User: The target is the N-terminal region of a bifunctional DNA primase/polymerase: MDTQVALNSAITDWLARAHPMPEHARAEWAVQGVALLPLGRQFAAVRIPGPLVHAALGSADEDVVAELLSLRLRGPVIHDHRSTGPTYYALIQWHAGLIWDRGETAPCLQGDTYLGVPHIDRREPPGTYWVTPPRYEGDLCRPQAVRDLIDAGCQQFSQADAPLPGPTRGGNRSRSLAGGAGSEEVTR
The starting minibinder is: NEDDEDDEDEEYFDDESALDYLNAFKSKFKKGSVSINLKNFTKSQVKSLKKLLTKVKRLSEEEGDSPSFQKEIKELLEKVKERLKKFNQ

In silico complex, binder last:
Amino acid sequence: MDTQVALNSAITDWLARAHPMPEHARAEWAVQGVALLPLGRQFAAVRIPGPLVHAALGSADEDVVAELLSLRLRGPVIHDHRSTGPTYYALIQWHAGLIWDRGETAPCLQGDTYLGVPHIDRREPPGTYWVTPPRYEGDLCRPQAVRDLIDAGCQQFSQADAPLPGPTRGGNRSRSLAGGAGSEEVTR
Amino acid sequence: NEDDEDDEDEEYFDDESALDYLNAFKSKFKKGSVSINLKNFTKSQVKSLKKLLTKVKRLSEEEGDSPSFQKEIKELLEKVKERLKKFNQ
Repeated sequence: MDTQVALNSAITDWLARAHPMPEHARAEWAVQGVALLPLGRQFAAVRIPGPLVHAALGSADEDVVAELLSLRLRGPVIHDHRSTGPTYYALIQWHAGLIWDRGETAPCLQGDTYLGVPHIDRREPPGTYWVTPPRYEGDLCRPQAVRDLIDAGCQQFSQADAPLPGPTRGGNRSRSLAGGAGSEEVTR
Repeated sequence: NEDDEDDEDEEYFDDESALDYLNAFKSKFKKGSVSINLKNFTKSQVKSLKKLLTKVKRLSEEEGDSPSFQKEIKELLEKVKERLKKFNQ
């Protein structure tokens, strides 16, 4: 018996226990590669806009993102492509909603929400896949690490929205897009 | 005997996570009291919250946090224990 196969089976069984009928989740994985699992019982998920993640990491390259998220979050992350663009779901403890305070930017999804969770072997585009799969049964991201990632992305957006980073950006102000957003921010 | 509680780690719960919760509760306490709505949680979830809060309480005592904060954590833990008793009724 391959040790990795046994480990993936244990992880899959743990994921399926989020569903009130675990065999239904297994059937969905077998048929369509993605199972709809209710959040808030076994785990919750923080929904993070892709641009925010990419800003925090300084890259949108698939392999770089996977490596850096693995290092930063040390837990499972799902990618999905929504109509609004790429979206990342960091899985955290279900009780982390009690302390979650970044909901305006990146909501913590819980008890009344289902999440499409890919089959454990689904590791690459397109669609719904594991950016960083669970490493063992019960593996979850630390809520503080997820907060830190979100804050880093927000900091990058704040720097990008500034009239210009550093002293040499007077040119943007002088473009006479004075009616534009850039000129407005400089005069504040 | 509080020391025996130090060895009760959950598969999906560790000391680093408990410290994160302690720090977050400290932040929320400075802004006001901390409250939890237990009505929608299952019995298993409330048991897990009890384990989490017991560990948070131990860490708070070890760090020497203020008596008022330690009292707040103890009160949350008692609410969780009371909720568990109601599942047996």
How does it sit?

Advisor: Every structure and outcome here is a computed prediction, not a measurement. The binder's second helix lays Tyr21, Ala24 and Lys28 against target Ile99, while Glu16 and Asp20 form salt bridges with target Arg142. Loop residue Ile36 meets target Leu98, and Phe41, Gln45 and Leu49 gather around target Trp94.

User: What about a binder with tryptophan in place of Glu11 and glutamate in place of Gln45?

Advisor: Glu11 has no lasting target contact; Gln45 touches target Trp94 and hydrogen-bonds to the Gly40 backbone. The predicted effect is strongly negative, with no reliable placement. Glutamate cannot donate hydrogen bonds as glutamine does, though either substitution could be responsible.

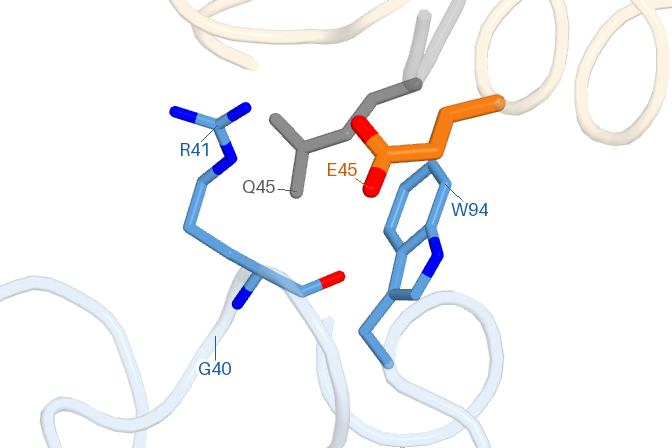
Glutamate in place of Gln45 near target Gly40, Arg41 and Trp94, with the old side chain gray, the new orange and target residues blue. These views use one predicted model apiece and draw its polar contacts as dashes; the discussion ignores those that don't recur across predictions.

User: Isoleucine in place of Lys28, with arginine in place of Gln45?

Advisor: Lys28 rests on target Ile99, and Gln45 links Gly40 and Trp94. This mutant is predicted to destabilize the complex severely, leaving its position uncertain. Isoleucine may lack lysine's reach, or arginine may crowd the site.

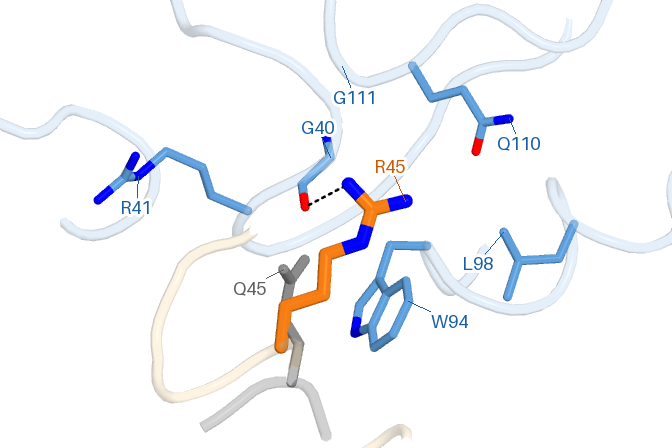
Arginine in place of Gln45, with target Gly40, Arg41, Trp94 and Leu98.

User: Threonine in place of Asp20 and glutamine in place of Leu52?

Advisor: Asp20 pairs with target Arg142 and touches Gln144; Leu52 grazes target His95. The pair is predicted to be damaging, and no dependable arrangement emerges. Losing a negative charge or a hydrophobic side chain could each contribute.

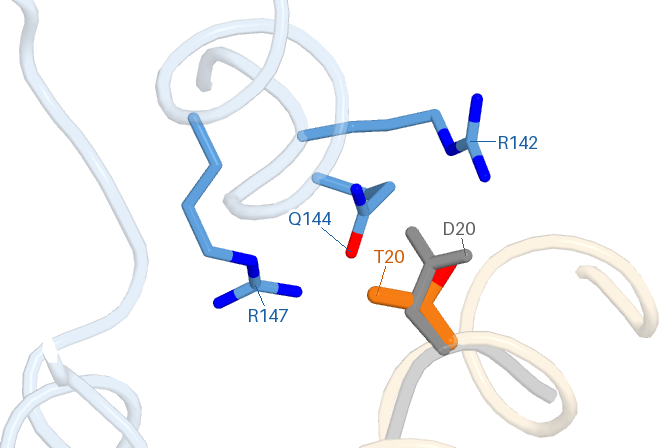
Threonine in place of Asp20, overlaid on the earlier pose, near target Arg142, Gln144 and Arg147.

User: Lysine in place of Ile36 and glutamate in place of Phe41?

Advisor: These loop residues cover target Leu98 and Trp94, respectively. The substitutions are predicted to be highly deleterious, and the binder finds no convincing position. Charged groups probably suit this nonpolar patch poorly.

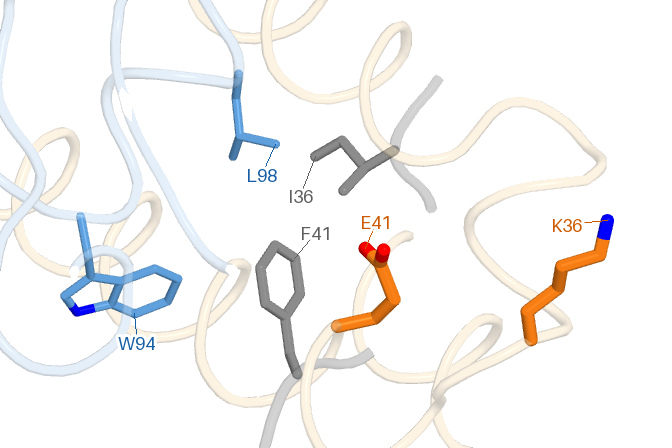
Lysine in place of Ile36 and glutamate in place of Phe41, overlaid on the earlier pose, by target Trp94 and Leu98.

User: Arginine in place of Glu16, plus phenylalanine in place of Gln45?

Advisor: Glu16 pairs with target Arg142, and Gln45 bonds to target Gly40. The predicted effect is sharply negative, with docking unresolved. Arginine could repel Arg142, while phenylalanine's ring cannot replace the amide's hydrogen bond.

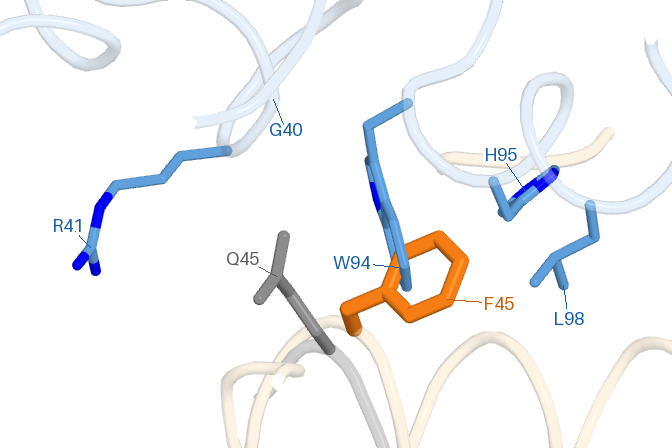
Phenylalanine in place of Gln45, overlaid on the earlier pose, near target Gly40, Arg41 and Trp94.

User: Just glutamate in place of Leu52?

Advisor: Leu52 only brushes target His95. The substitution is predicted to be very damaging, and the placement becomes unreliable. So light a contact hardly explains this; leucine may also support the binder's own fold.

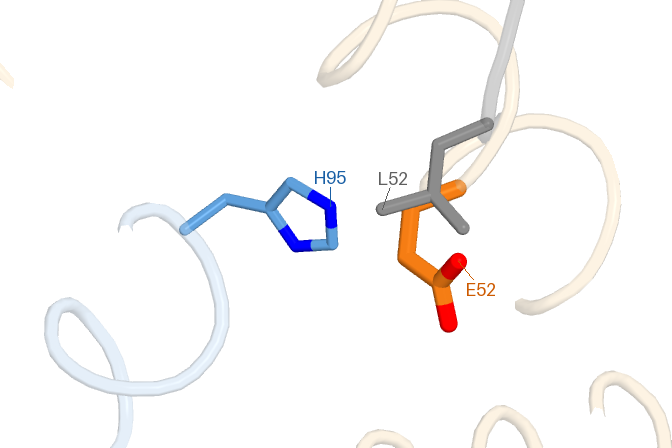
Glutamate in place of Leu52, beside target His95.

User: Serine in place of Ala24?

Advisor: Ala24 lies against target Ile99. The change is predicted to be neutral, so the starting design remains the current lead. Serine keeps that contact, presumably because it is also small, although Asp20 loses its salt bridge to target Arg142.

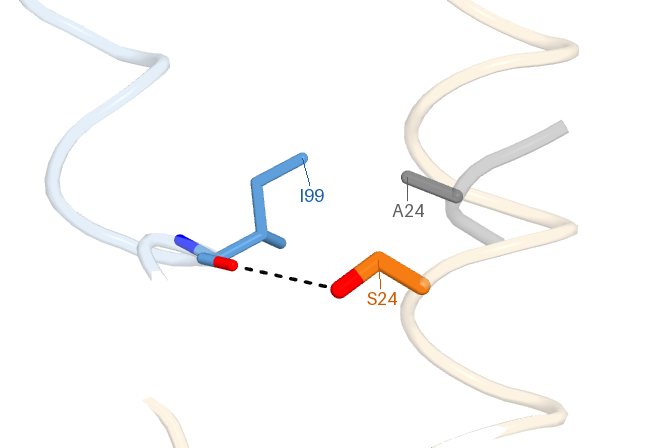
Serine in place of Ala24, beside target Ile99.

User: Phenylalanine in place of Leu49 and arginine in place of Leu52?

Advisor: Leu49 contacts target Trp94, and Leu52 skims target His95. Together they are predicted to destabilize the complex, with no trustworthy geometry. Added bulk may matter, or position 52 may again be losing useful hydrophobic character.

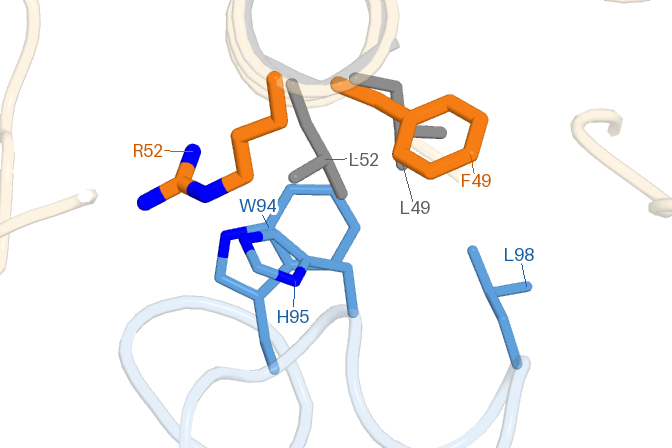
Phenylalanine in place of Leu49 and arginine in place of Leu52, overlaid on the earlier pose, near target Trp94, His95 and Leu98.

User: Proline in place of Asp14 and isoleucine in place of Val34?

Advisor: Both are loop residues without persistent target contacts. This mutant is predicted to be beneficial and becomes the current lead. Neither new residue engages the target, but Phe41 gains target Leu98, while Asp20 loses its bridge to Arg142. The effect may come indirectly, through loop shape.

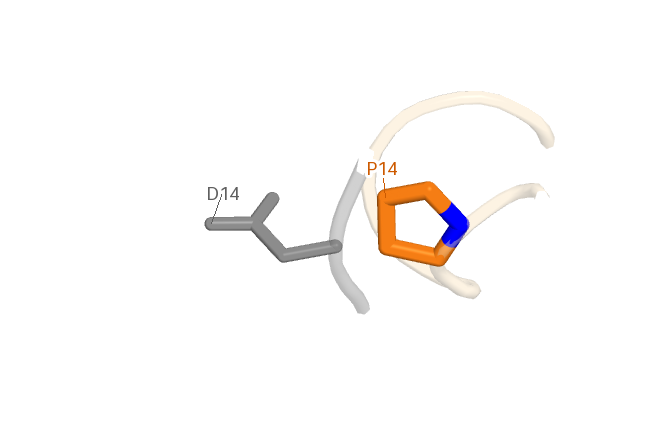
Proline in place of Asp14, with no target residue close enough to draw.

User: Arginine in place of Phe25 and glutamate in place of Gln45?

Advisor: In the current lead, Phe25 meets target Ile99, and Gln45 touches Trp94 and bonds to the Gly40 and Arg41 backbone. The predicted effect is heavily negative, with no settled orientation. Both a hydrophobic contact and a hydrogen-bond donor are plausibly at stake.

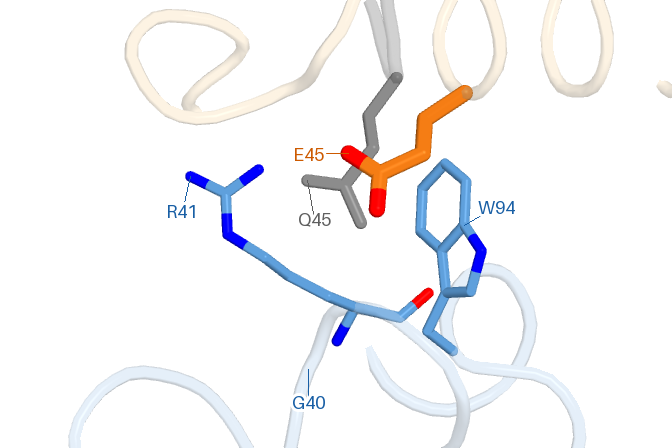
Glutamate in place of Gln45, near target Gly40, Arg41 and Trp94.

User: Phenylalanine in place of Glu72?

Advisor: Glu72, in the fourth helix, makes no sustained target contact. The substitution is predicted to be strongly deleterious. Phenylalanine stays clear too, yet Ser48 loses target Trp94 and Leu49 loses His95, while Tyr21 gains a bond to the Ala96 backbone. These distant shifts leave the cause unclear.

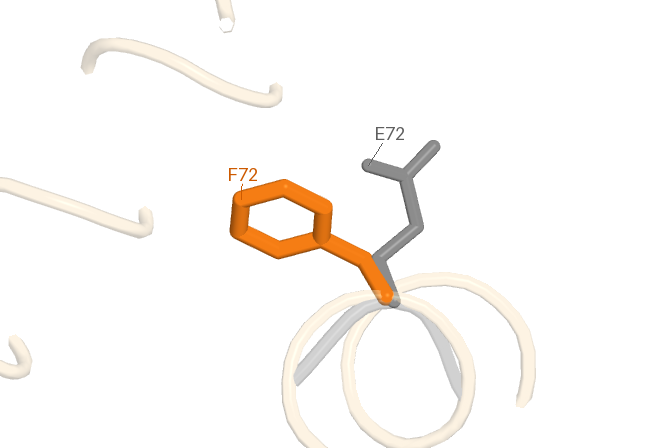
Phenylalanine in place of Glu72, with the old binder overlaid on the new pose and no target residue nearby.

User: Phenylalanine in place of Ser17?

Advisor: Ser17, in the second helix, just reaches target Gln93. This is predicted to destabilize the complex greatly. The ring contacts target Gln93, Arg142 and Pro143, Asp20 regains its bridge, and Tyr21 engages Ala96, but Leu49 loses His95. Added contacts evidently do not guarantee a better predicted fit.

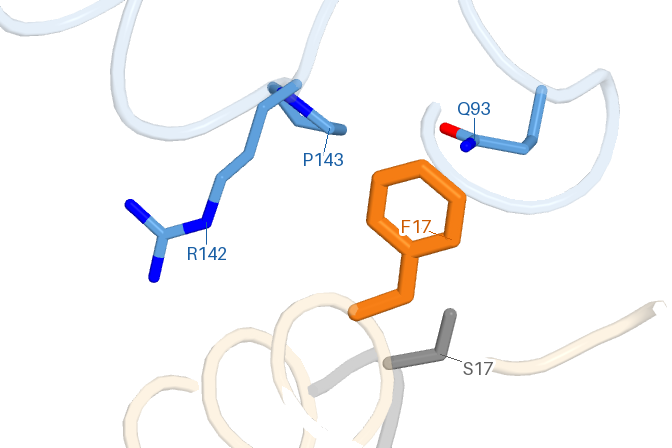
Phenylalanine in place of Ser17, with target Gln93, Arg142 and Pro143.

User: Tyrosine in place of Phe41 and glutamine in place of Thr42?

Advisor: Phe41 spans target Trp94 and Leu98; Thr42 has no regular partner. The mutant is predicted to be severely damaging and cannot be placed with confidence. A hydroxyl may be unwelcome on this nonpolar patch, though the glutamine could share responsibility.

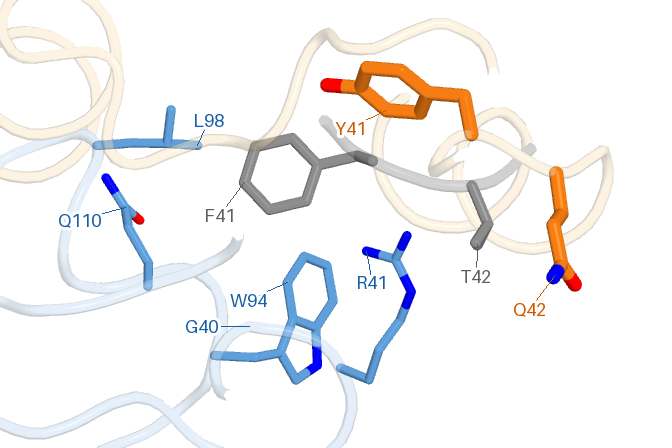
Tyrosine in place of Phe41 and glutamine in place of Thr42, overlaid on the earlier pose, near target Arg41, Trp94 and Leu98.

User: Phenylalanine in place of Tyr21?

Advisor: Tyr21 lies against target His95 and Ile99 and hydrogen-bonds to His95, including its backbone. The substitution is predicted to stabilize the complex and joins the current lead. The ring keeps both neighbors, and Ser48 now bonds to His95. Asp20 gains Pro143 and Lys28 gains Ile99, while Ser48 and Leu49 leave Trp94 and Leu49 leaves His95. Ring packing seems more valuable here than the hydroxyl.

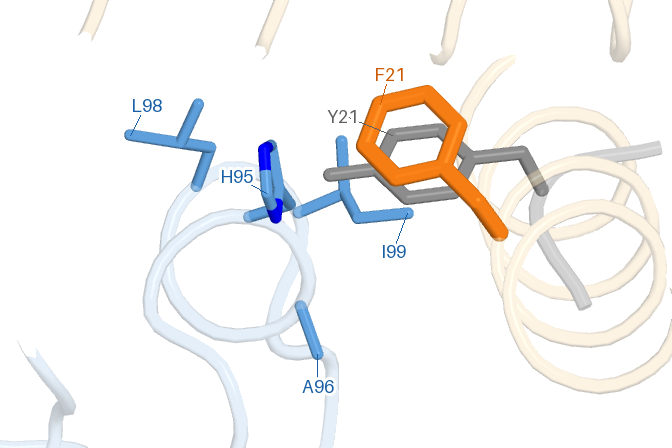
Phenylalanine in place of Tyr21, with target His95, Ala96, Leu98 and Ile99.

User: Phenylalanine in place of Ser17, together with lysine in place of Ser35?

Advisor: Ser17 lightly touches target Gln93, and loop residue Ser35 has no stable partner. The predicted effect is positive, and both substitutions enter the current lead. Phe17 contacts target Gln93, His95, Ala96 and Pro143, while Lys35 stays unengaged. Lys28 bonds to the Trp100 backbone, and Asp20 trades Pro143 and Arg147 for Arg142. Perhaps Phe17 settles better beside Phe21 than beside tyrosine, but Lys35 may also contribute.

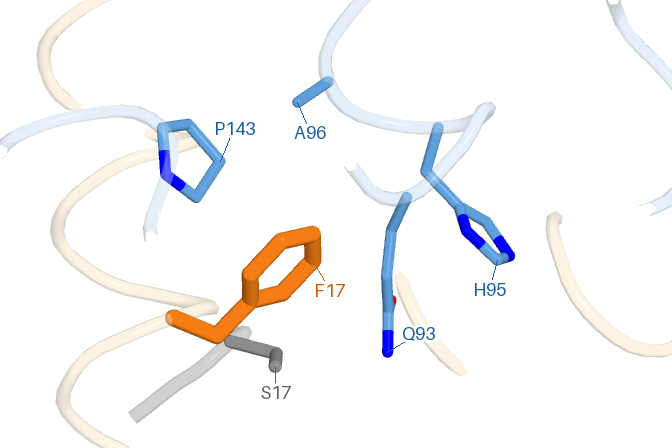
Phenylalanine in place of Ser17, with target Gln93, His95, Ala96 and Pro143.

User: Valine in place of Phe21?

Advisor: Phe21 covers target His95 and Ile99. The change is predicted to be deeply deleterious. Valine retains only Ile99, Lys28 loses its Trp100 bond, Ile36 leaves Leu98, and Asp20 switches from Arg142 to Arg147. Valine is probably too short to span the site.

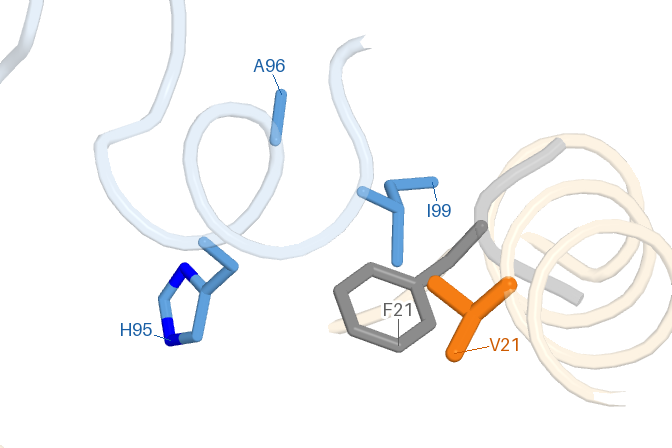
Valine in place of Phe21, with target His95, Ala96 and Ile99.

User: Valine in place of Phe17 and glutamate in place of Asp20?

Advisor: Phe17 sits among target Gln93, His95, Ala96 and Pro143, and Asp20 pairs with Arg142. The predicted effect is steeply negative. Valine only grazes Gln93 and His95, while Glu20 touches Pro143 and bonds to the Gln144 backbone. Glu16 loses Arg142, Gln45 loses Arg41, and Ser48 loses its His95 bond. Reduced packing and disrupted charge pairing probably both contribute.

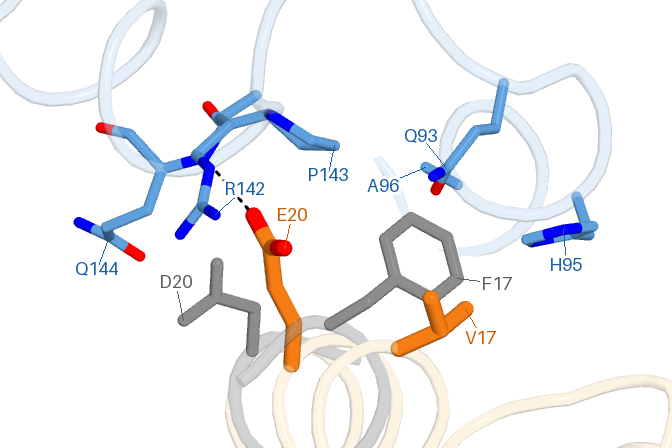
Valine in place of Phe17 and glutamate in place of Asp20, with target Gln93, His95, Ala96, Arg142, Pro143 and Gln144.

User: Which design comes out best overall?

Advisor: The current lead, carrying Pro14, Phe17, Phe21, Ile34 and Lys35, is predicted to be far more advantageous than the start, and its interface is confidently modelled.
Its sequence is: NEDDEDDEDEEYFPDEFALDFLNAFKSKFKKGSIKINLKNFTKSQVKSLKKLLTKVKRLSEEEGDSPSFQKEIKELLEKVKERLKKFNQ

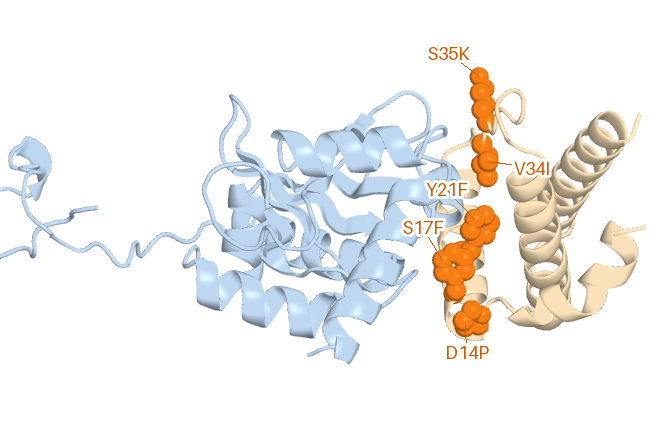
The whole final complex, with the target pale blue, the binder pale orange and side chains that differ from the start as orange spheres.

User: What does this target want from a binder?

Advisor: The predictions favor hydrophobic coverage of the target helix bearing Trp94, His95, Leu98 and Ile99. On the binder, that means phenylalanine at 21 and 25, a small residue at 24, and Ile36, Phe41, Leu49 and Leu52. Phenylalanine at 17 is favored only in the design that also has Phe21 and Lys35.

Around that patch, the favored design sets Glu16 and Asp20 against target Arg142, Lys28 against the Trp100 backbone, Gln45 against the Gly40 backbone, and Ser48 against His95. Every mutant replacing Gln45 fares badly in the predictions, though each carries another substitution.

The clearest things to avoid are valine at 21, glutamate at 52 and phenylalanine at 72, away from the interface. Paired substitutions also argue, less directly, against charged or polar groups at 25, 36 and 41, and against reversing the charge facing target Arg142.